Biochemist: The target is a PF09907 family protein from Acinetobacter, possibly a single domain of it: MKLLGLEKITVIECEFAKKWLISWISEIRDAHWRGAEDILKQFPKVSILENQCFEFSIHNSNWVICLQIAFSQRIAIIKAVNIKGANNGI

The starting design is a 91-residue minibinder: MKKHEERAKKYLREFMLSFLRRNGYTPLDEDGEFEVEEYRDGGDTYLFADARMPYRDPNGERYRLSAWMLYHIDKDGPHLIDPYISARRLR

Folding the sequences together gives this model.
Amino acid sequence: MKLLGLEKITVIECEFAKKWLISWISEIRDAHWRGAEDILKQFPKVSILENQCFEFSIHNSNWVICLQIAFSQRIAIIKAVNIKGANNGI
Amino acid sequence: MKKHEERAKKYLREFMLSFLRRNGYTPLDEDGEFEVEEYRDGGDTYLFADARMPYRDPNGERYRLSAWMLYHIDKDGPHLIDPYISARRLR
């Protein structure tokens, strides 16, 4: 899929998280997701949010990434990068 | 770029209002709340328009309609947008 919003992950400076993110980015770019079911098959622990938004927890960290997906356009957008539990809504 | 943002907001508002009216729902704020975020990719520009609008169903229950769309902007203007829509009950 086309991946937009990569500038938002630059706030993450943890080296383990960066290595995980490199793999995560590659998987999204190579992905051919048609719906949420395909994402769950690849990332079983993903949280499904409103409005085609998906929350990924970065392995061994408190960071979460909100990815919003336009399936028909094959575009994935990094909407937010947050610390788990610090979210005040959207 | 402001002109394209306002066009995106207008289109999405009209889409949301049309959806509510077709279903017999009553908008509580026809202006709604809108956010537009710009994304760039290799010289192309994408606008992500996101909107929320409170409404009542025929039974008087309150909900929030959420909708979003992408605009791909080149020299010819915005292209093909697939609005996504969902609703949740207000507490």
């Amino acid at each position: 899929m086309k991946l937009l919003g990569l500038e938002k992950i630059t706030v993450i400076e943890c080296e383990f998280a960066k290595k995980w993110l490199i793999s995560w980015i590659s998987e999204i770019r190579d992905a051919h997701w048609r719906g949420a079911e395909d994402i769950l098959k690849q990332f079983p622990k993903v949280s499904i949010l409103e409005n085609q938004c998906f929350e990924f927890s970065i392995h061994n960290s408190n960071w979460v990434i909100c990815l919003q997906i336009a399936f028909s356009q094959r575009i994935a957008i990094i909407k937010a990068v947050n610390i788990k539990g610090a979210n005040n809504g959207i | 770029m402001k002109k394209h943002e306002e066009r995106a907001k207008k289109y999405l508002r009209e889409f949301m209002l049309s959806f509510l009216r077709r279903n017999g729902y009553t908008p509580l704020d026809e202006d709604g709340e809108f956010e537009v975020e710009e994304y760039r990719d290799g010289g192309d520009t994408y606008l992500f328009a996101d909107a929320r609008m409170p409404y009542r169903d025929p039974n008087g229950e309150r909900y929030r309609l959420s909708a979003w769309m992408l605009y791909h902007i080149d020299k010819d203007g915005p292209h093909l947008i697939d609005p996504y829509i969902s609703a949740r009950r207000l507490r």

Where do they meet?

Structural biologist: Every structure and outcome here is a computed prediction, with no assay behind it. The binder's four strands cover target Leu4, Ala70, Ile75 and Ile77, a hydrophobic patch bordered by Lys2, Lys8, Lys79, Glu50 and Asn51. Each step alters the template, the best binder design so far.

Biochemist: Does Phe48→Glu make the association less stable?

Structural biologist: Yes, predicted stability falls. Phe48, on the binder's second strand, rests against target Gln68, Ile77 and Lys79. The glutamate variant has no reliable docked arrangement, perhaps because a charge replaces a ring covering hydrophobic surface.

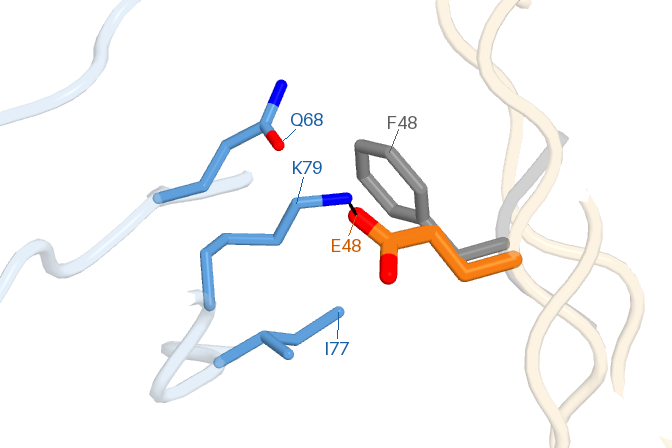
Phe48→Glu beside target Gln68, Ile77 and Lys79, with the old side chain gray, the new orange and target residues blue. The close-ups each come from a single predicted structure, whose polar contacts are dashed; the description keeps to bonds found in a majority of the models.

Biochemist: I'm tempted to drop Arg40→Ser from the panel. Would I miss a better binder?

Structural biologist: No, predicted binding is about the same. Neither side chain at this first-strand position keeps a contact with the target, and small shifts elsewhere bring no net gain.

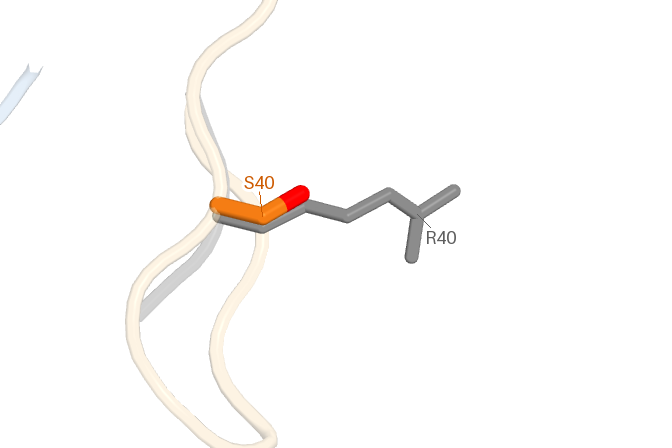
Arg40→Ser, with no target residue nearby.

Biochemist: Does Glu5→Lys sacrifice binding strength?

Structural biologist: No, predicted strength improves greatly, and this becomes the template. Neither residue, in the binder's first helix, engages the target. Elsewhere, binder Asp50 replaces Glu37 as the partner of target Lys79, binder Ile81 and Asp82 engage target Gln73, and some hydrophobic contacts lapse. The effect seems indirect, and the contacts don't explain its size.

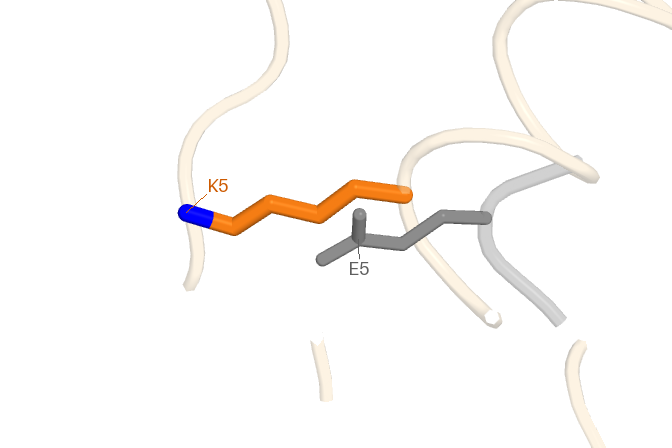
Glu5→Lys, with no target residue nearby.

Biochemist: Would Asp44→Glu compromise the hold on the target?

Structural biologist: Unlikely; the modelled hold tightens, so it joins Lys5 in the template. Asp44, on the second strand, has no lasting contact, whereas glutamate forms a salt bridge with target Lys2. The extra methylene probably supplies the reach.

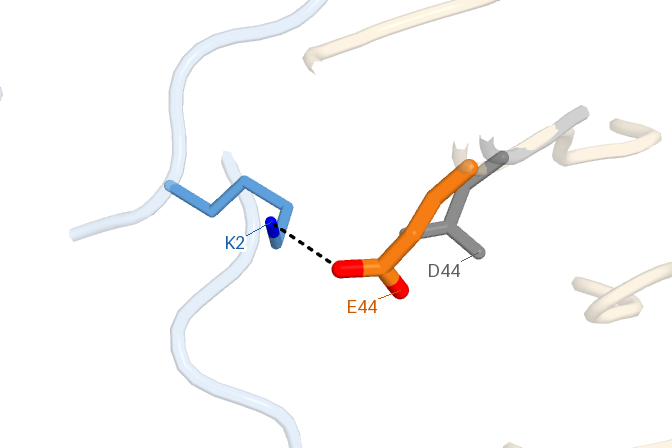
Asp44→Glu beside target Lys2.

Biochemist: Does Glu35→Asp destabilize the complex?

Structural biologist: No, computed stability is about the same, and the template stands. Glu35, on the first strand, only grazes target Lys79. Aspartate makes a salt bridge there, which may add little because binder Asp50 already pairs with that lysine.

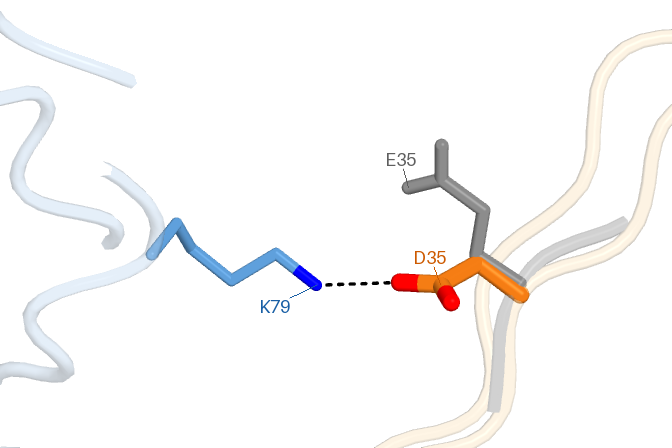
Glu35→Asp beside target Lys79.

Biochemist: If I drop Leu70→Gln, am I missing a better binder?

Structural biologist: No, drop it; predicted binding declines sharply. Leu70, on the third strand, lies against target Ile75. With glutamine, the binder cannot be placed with confidence. A polar amide presumably suits this greasy spot poorly.

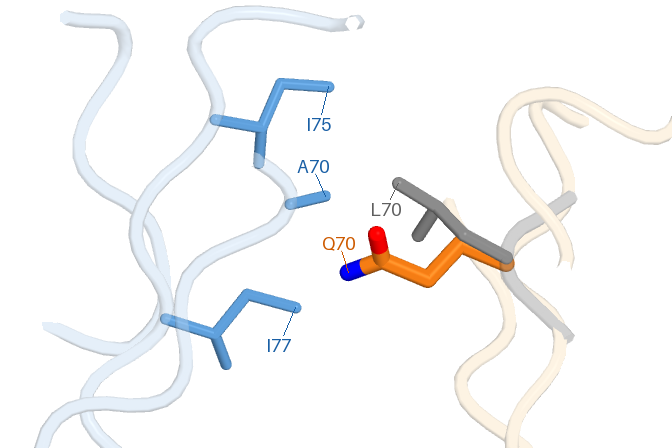
Leu70→Gln laid onto the template's pose, near target Ala70, Ile75 and Ile77.

Biochemist: Does Tyr39→Ile cost binding strength?

Structural biologist: Yes, a great deal of predicted strength. Tyr39, on the first strand, covers target Leu4, Gly5 and Ile77 and hydrogen-bonds to Lys8. The variant's docking is uncertain. Isoleucine is hydrophobic too, but lacks the broad ring and hydroxyl that probably let tyrosine do both jobs.

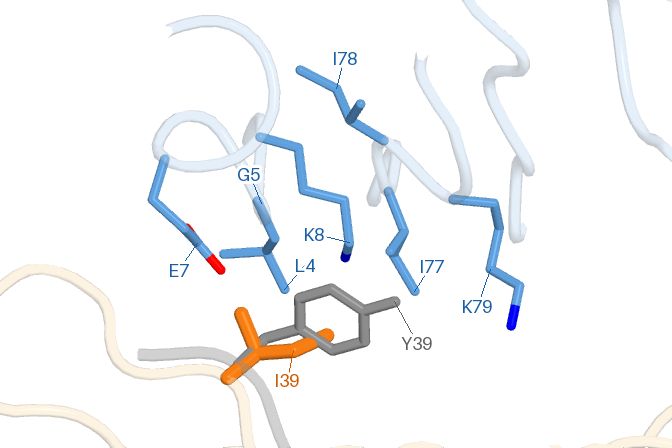
Tyr39→Ile near target Leu4, Gly5, Lys8 and Ile77.

Biochemist: Would Ile81→Glu loosen the binder's hold?

Structural biologist: Yes, the predicted hold is far weaker. Ile81, on the fourth strand, leans on target Gln73 and hydrogen-bonds to it through the binder's backbone. Glutamate keeps the packing but loses that bond, and the binder's links to target Lys79 and Ser72 change too. Isoleucine may help set this strand's position.

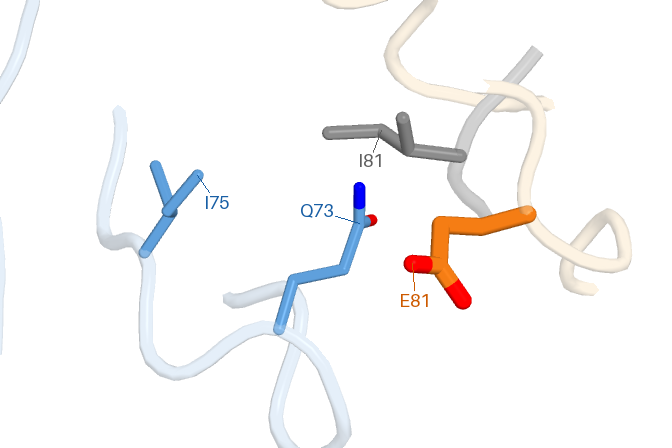
Ile81→Glu beside target Gln73 and Ile75.

Biochemist: Is the association less stable with Asp41→Ala?

Structural biologist: No, modelled stability hardly changes, so we keep the template. Asp41, on the first strand, pairs with target Lys2 and touches Leu4; alanine just brushes target Leu3 and Leu4. Binder Tyr46 picks up a hydrogen bond to that lysine, which may compensate.

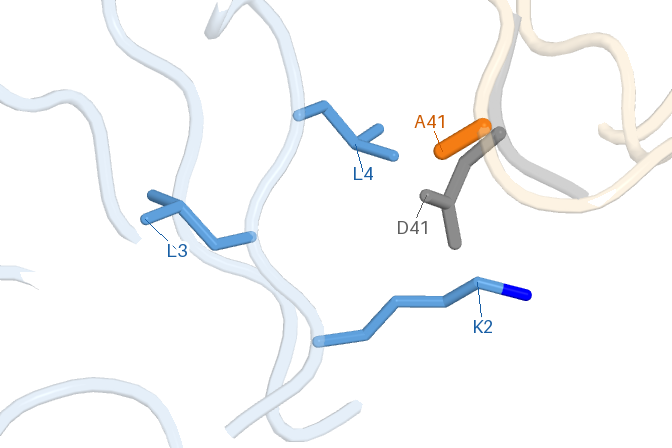
Asp41→Ala beside target Lys2, Leu3 and Leu4.

Biochemist: Would leaving out Glu35→Gln mean missing a better binder?

Structural biologist: No, it is expected to bind about the same. Glutamine, like glutamate, only skims target Lys79. Together with the aspartate result, that suggests charge matters little here.

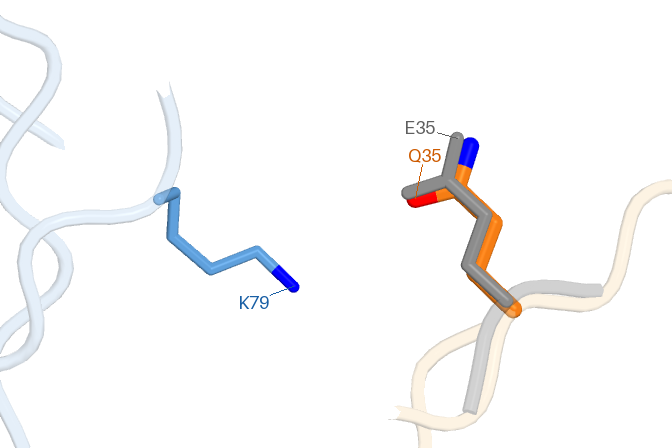
Glu35→Gln beside target Lys79.

Biochemist: Does Tyr46→Met sacrifice strength?

Structural biologist: Yes, predicted strength drops steeply. Tyr46, on the second strand, spans target Lys2, Leu4 and Ile75. Methionine leaves no trustworthy model of the complex; a slim, flexible chain probably cannot replace that flat surface.

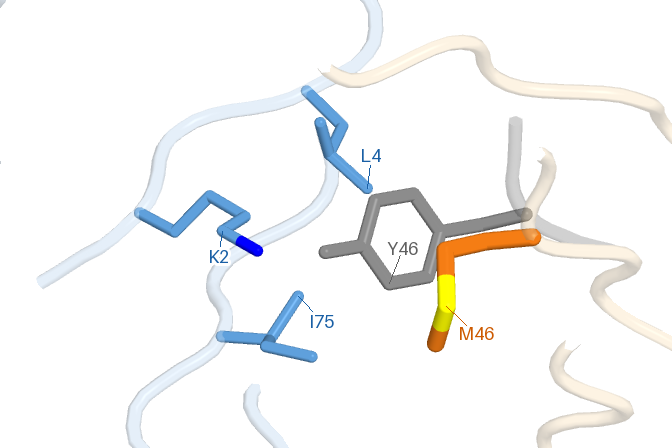
Tyr46→Met near target Lys2, Leu4 and Ile75.

Biochemist: Would Glu37→Lys compromise the hold?

Structural biologist: Yes, the computed hold weakens. Glu37, on the first strand, forms a salt bridge with target Lys8. Lysine puts like charges together instead, and binder Tyr39 loses its hydrogen bond to the same target residue.

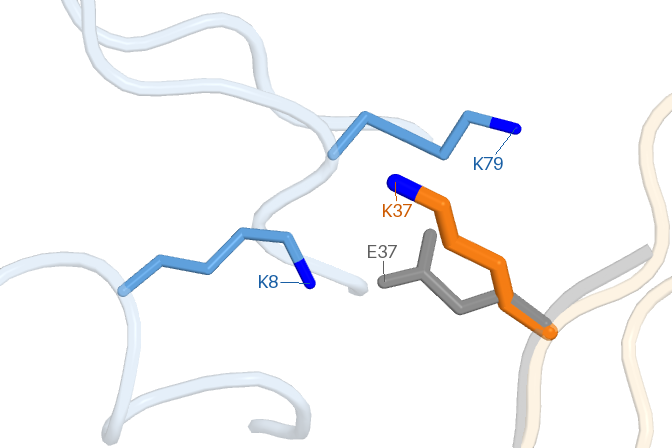
Glu37→Lys near target Lys8 and Lys79.

Biochemist: Does Asp82→Glu make the association less stable?

Structural biologist: No, it is predicted to be more stable, and the template now carries it. Asp82, on the fourth strand, hydrogen-bonds to target Ser72 and touches Gln73. Glutamate nestles against target Ala70, Ser72 and Gln73 and hydrogen-bonds to the backbone of Phe71, Ser72 and Gln73. Its length apparently brings the carboxylate within reach of the amides in that helical turn.

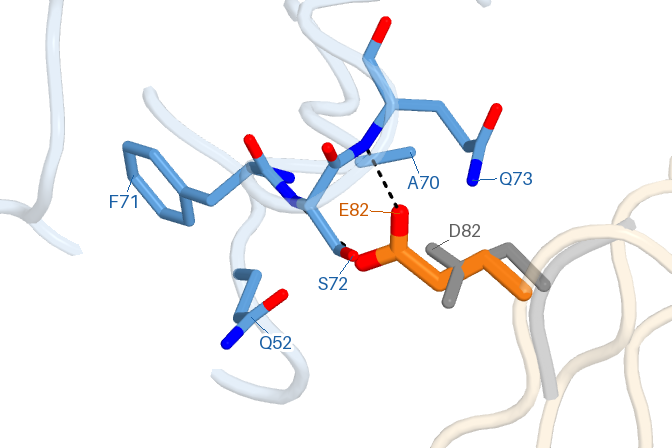
Asp82→Glu beside target Ala70, Phe71, Ser72 and Gln73.

Biochemist: Suppose I drop Tyr84→Asn. Do I lose a better binder?

Structural biologist: No, predicted binding declines. Tyr84, further along that strand, lies across target loop residues Asn51 and Gln52. The smaller asparagine hardly reaches them, so lost coverage is the likely cost.

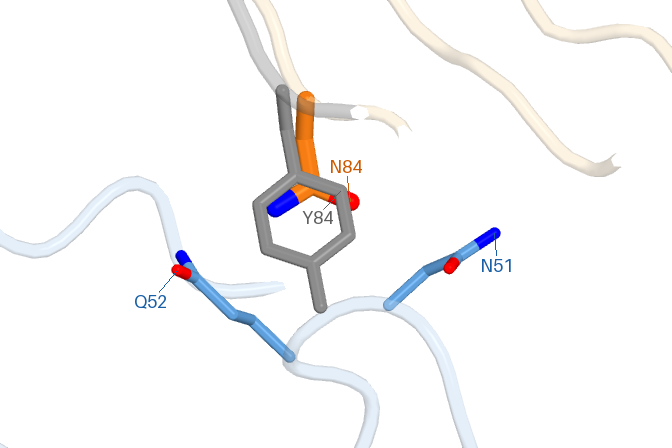
Tyr84→Asn beside target Asn51 and Gln52.

Biochemist: Does Phe48→Met give up binding strength?

Structural biologist: Yes, modelled strength falls. Methionine keeps phenylalanine's contact with target Ile77 but loses Gln68 and Lys79, while the binder's hydrogen bonds around target Asn51 rearrange. Hydrophobicity alone seems insufficient.

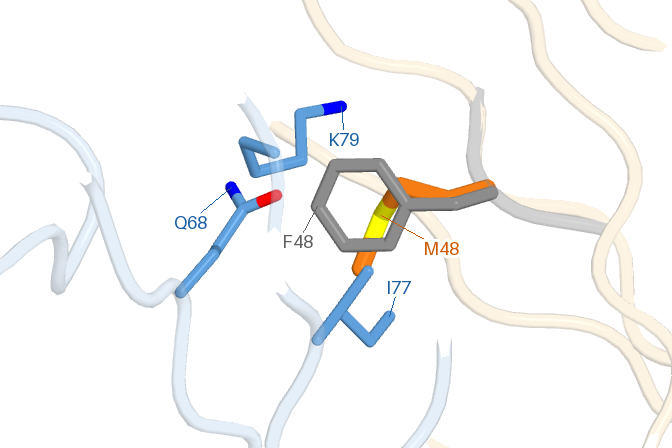
Phe48→Met beside target Gln68, Ile77 and Lys79.

Biochemist: Would Phe48→Tyr compromise the grip?

Structural biologist: Yes, the predicted grip weakens. Tyrosine keeps all of phenylalanine's packing partners and adds a hydrogen bond to target Gln68, so the contacts don't account for the loss. Partly burying a hydroxyl may cost more than the bond repays.

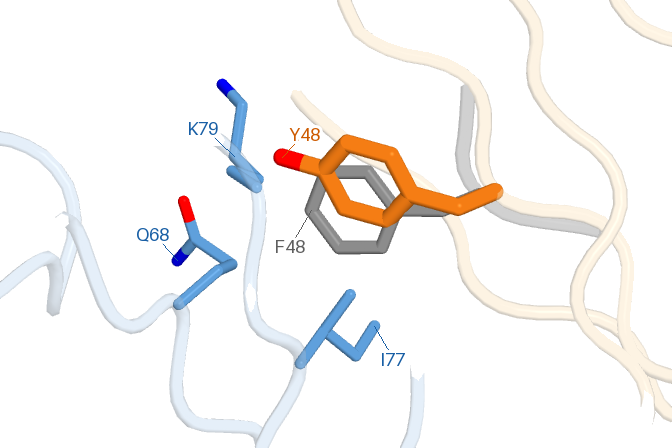
Phe48→Tyr beside target Gln68, Ile77 and Lys79.

Biochemist: Does Glu82→Ile destabilize the association?

Structural biologist: Yes, computed stability falls a long way. Isoleucine cannot make glutamate's hydrogen bonds to the target backbone and scarcely meets Gln73. Binder Ile81 also loses its bond to that glutamine. Both acids fare better, which suggests this spot needs a hydrogen-bond acceptor.

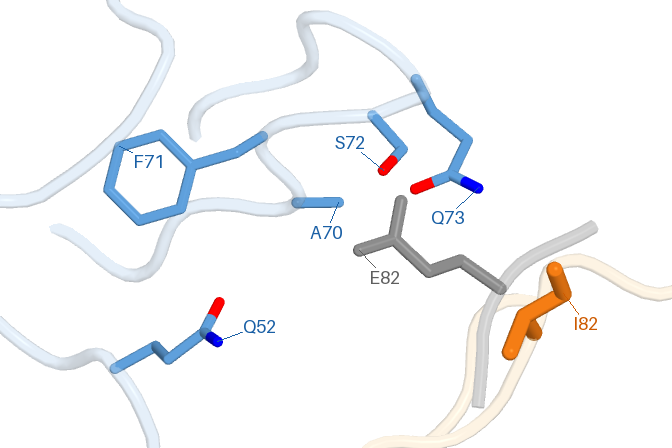
Glu82→Ile near target Ala70, Phe71, Ser72 and Gln73.

Biochemist: I'm inclined to drop Glu37→Phe. Would I miss a better binder?

Structural biologist: No, binding is expected to decline. The salt bridge to target Lys8 gives way to a glancing contact with Lys79, which binder Phe48 stops touching. Since both lysine and phenylalanine do worse here, the negative charge probably matters.

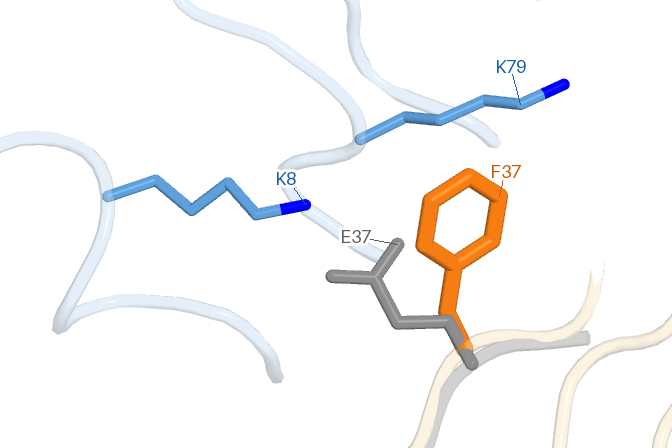
Glu37→Phe near target Lys8 and Lys79.

Biochemist: Does Glu44→Gln sacrifice strength?

Structural biologist: No, predicted strength is preserved, and the template stays. In this template Glu44 only brushes target Lys2, and glutamine makes no persistent contact. The earlier salt bridge therefore looks dispensable; glutamate's advantage over aspartate may owe more to length than to charge.

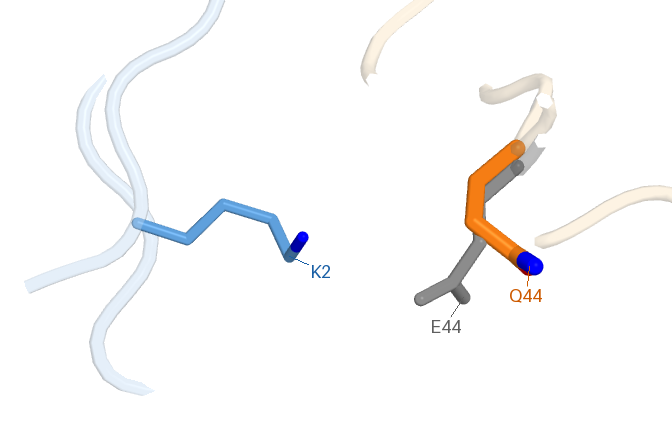
Glu44→Gln near target Lys2.

Biochemist: Which design is best overall?

Structural biologist: The one with Glu5→Lys/Asp44→Glu/Asp82→Glu, which has a confidently modelled interface and is predicted to bind far better than the start: MKKHKERAKKYLREFMLSFLRRNGYTPLDEDGEFEVEEYRDGGETYLFADARMPYRDPNGERYRLSAWMLYHIDKDGPHLIEPYISARRLR

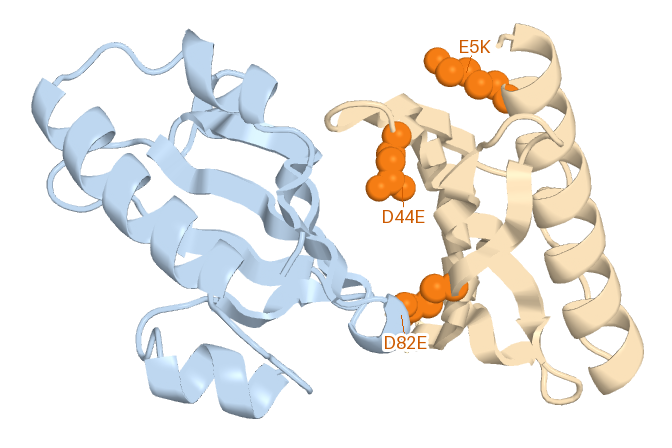
The final complex, target pale blue and binder pale orange, with side chains that differ from the start as orange spheres.

Biochemist: So what does this target want from a binder?

Structural biologist: The predictions favor binder Tyr39, Tyr46, Phe48 and Leu70 covering the target's Leu4, Ile75 and Ile77, with binder Tyr84 against the target's Asn51 loop. They also favor binder Glu37 facing target Lys8, Ile81 beside target Gln73, and Glu82 reaching the backbone of the target's helical turn. Binder Trp68 and the salt bridges from Arg64 and Arg88 to target Glu50 persist, but their importance is untested.

Away from the binder's core contacts, Lys5 helps for unclear reasons, position 44 takes glutamate or glutamine, and positions 35, 40 and 41 tolerate the substitutions tried. The predictions argue against replacing the interface rings with smaller side chains, adding polarity at binder positions 48, 70 or 81, removing the acid at 37, or putting a hydrophobic residue at 82.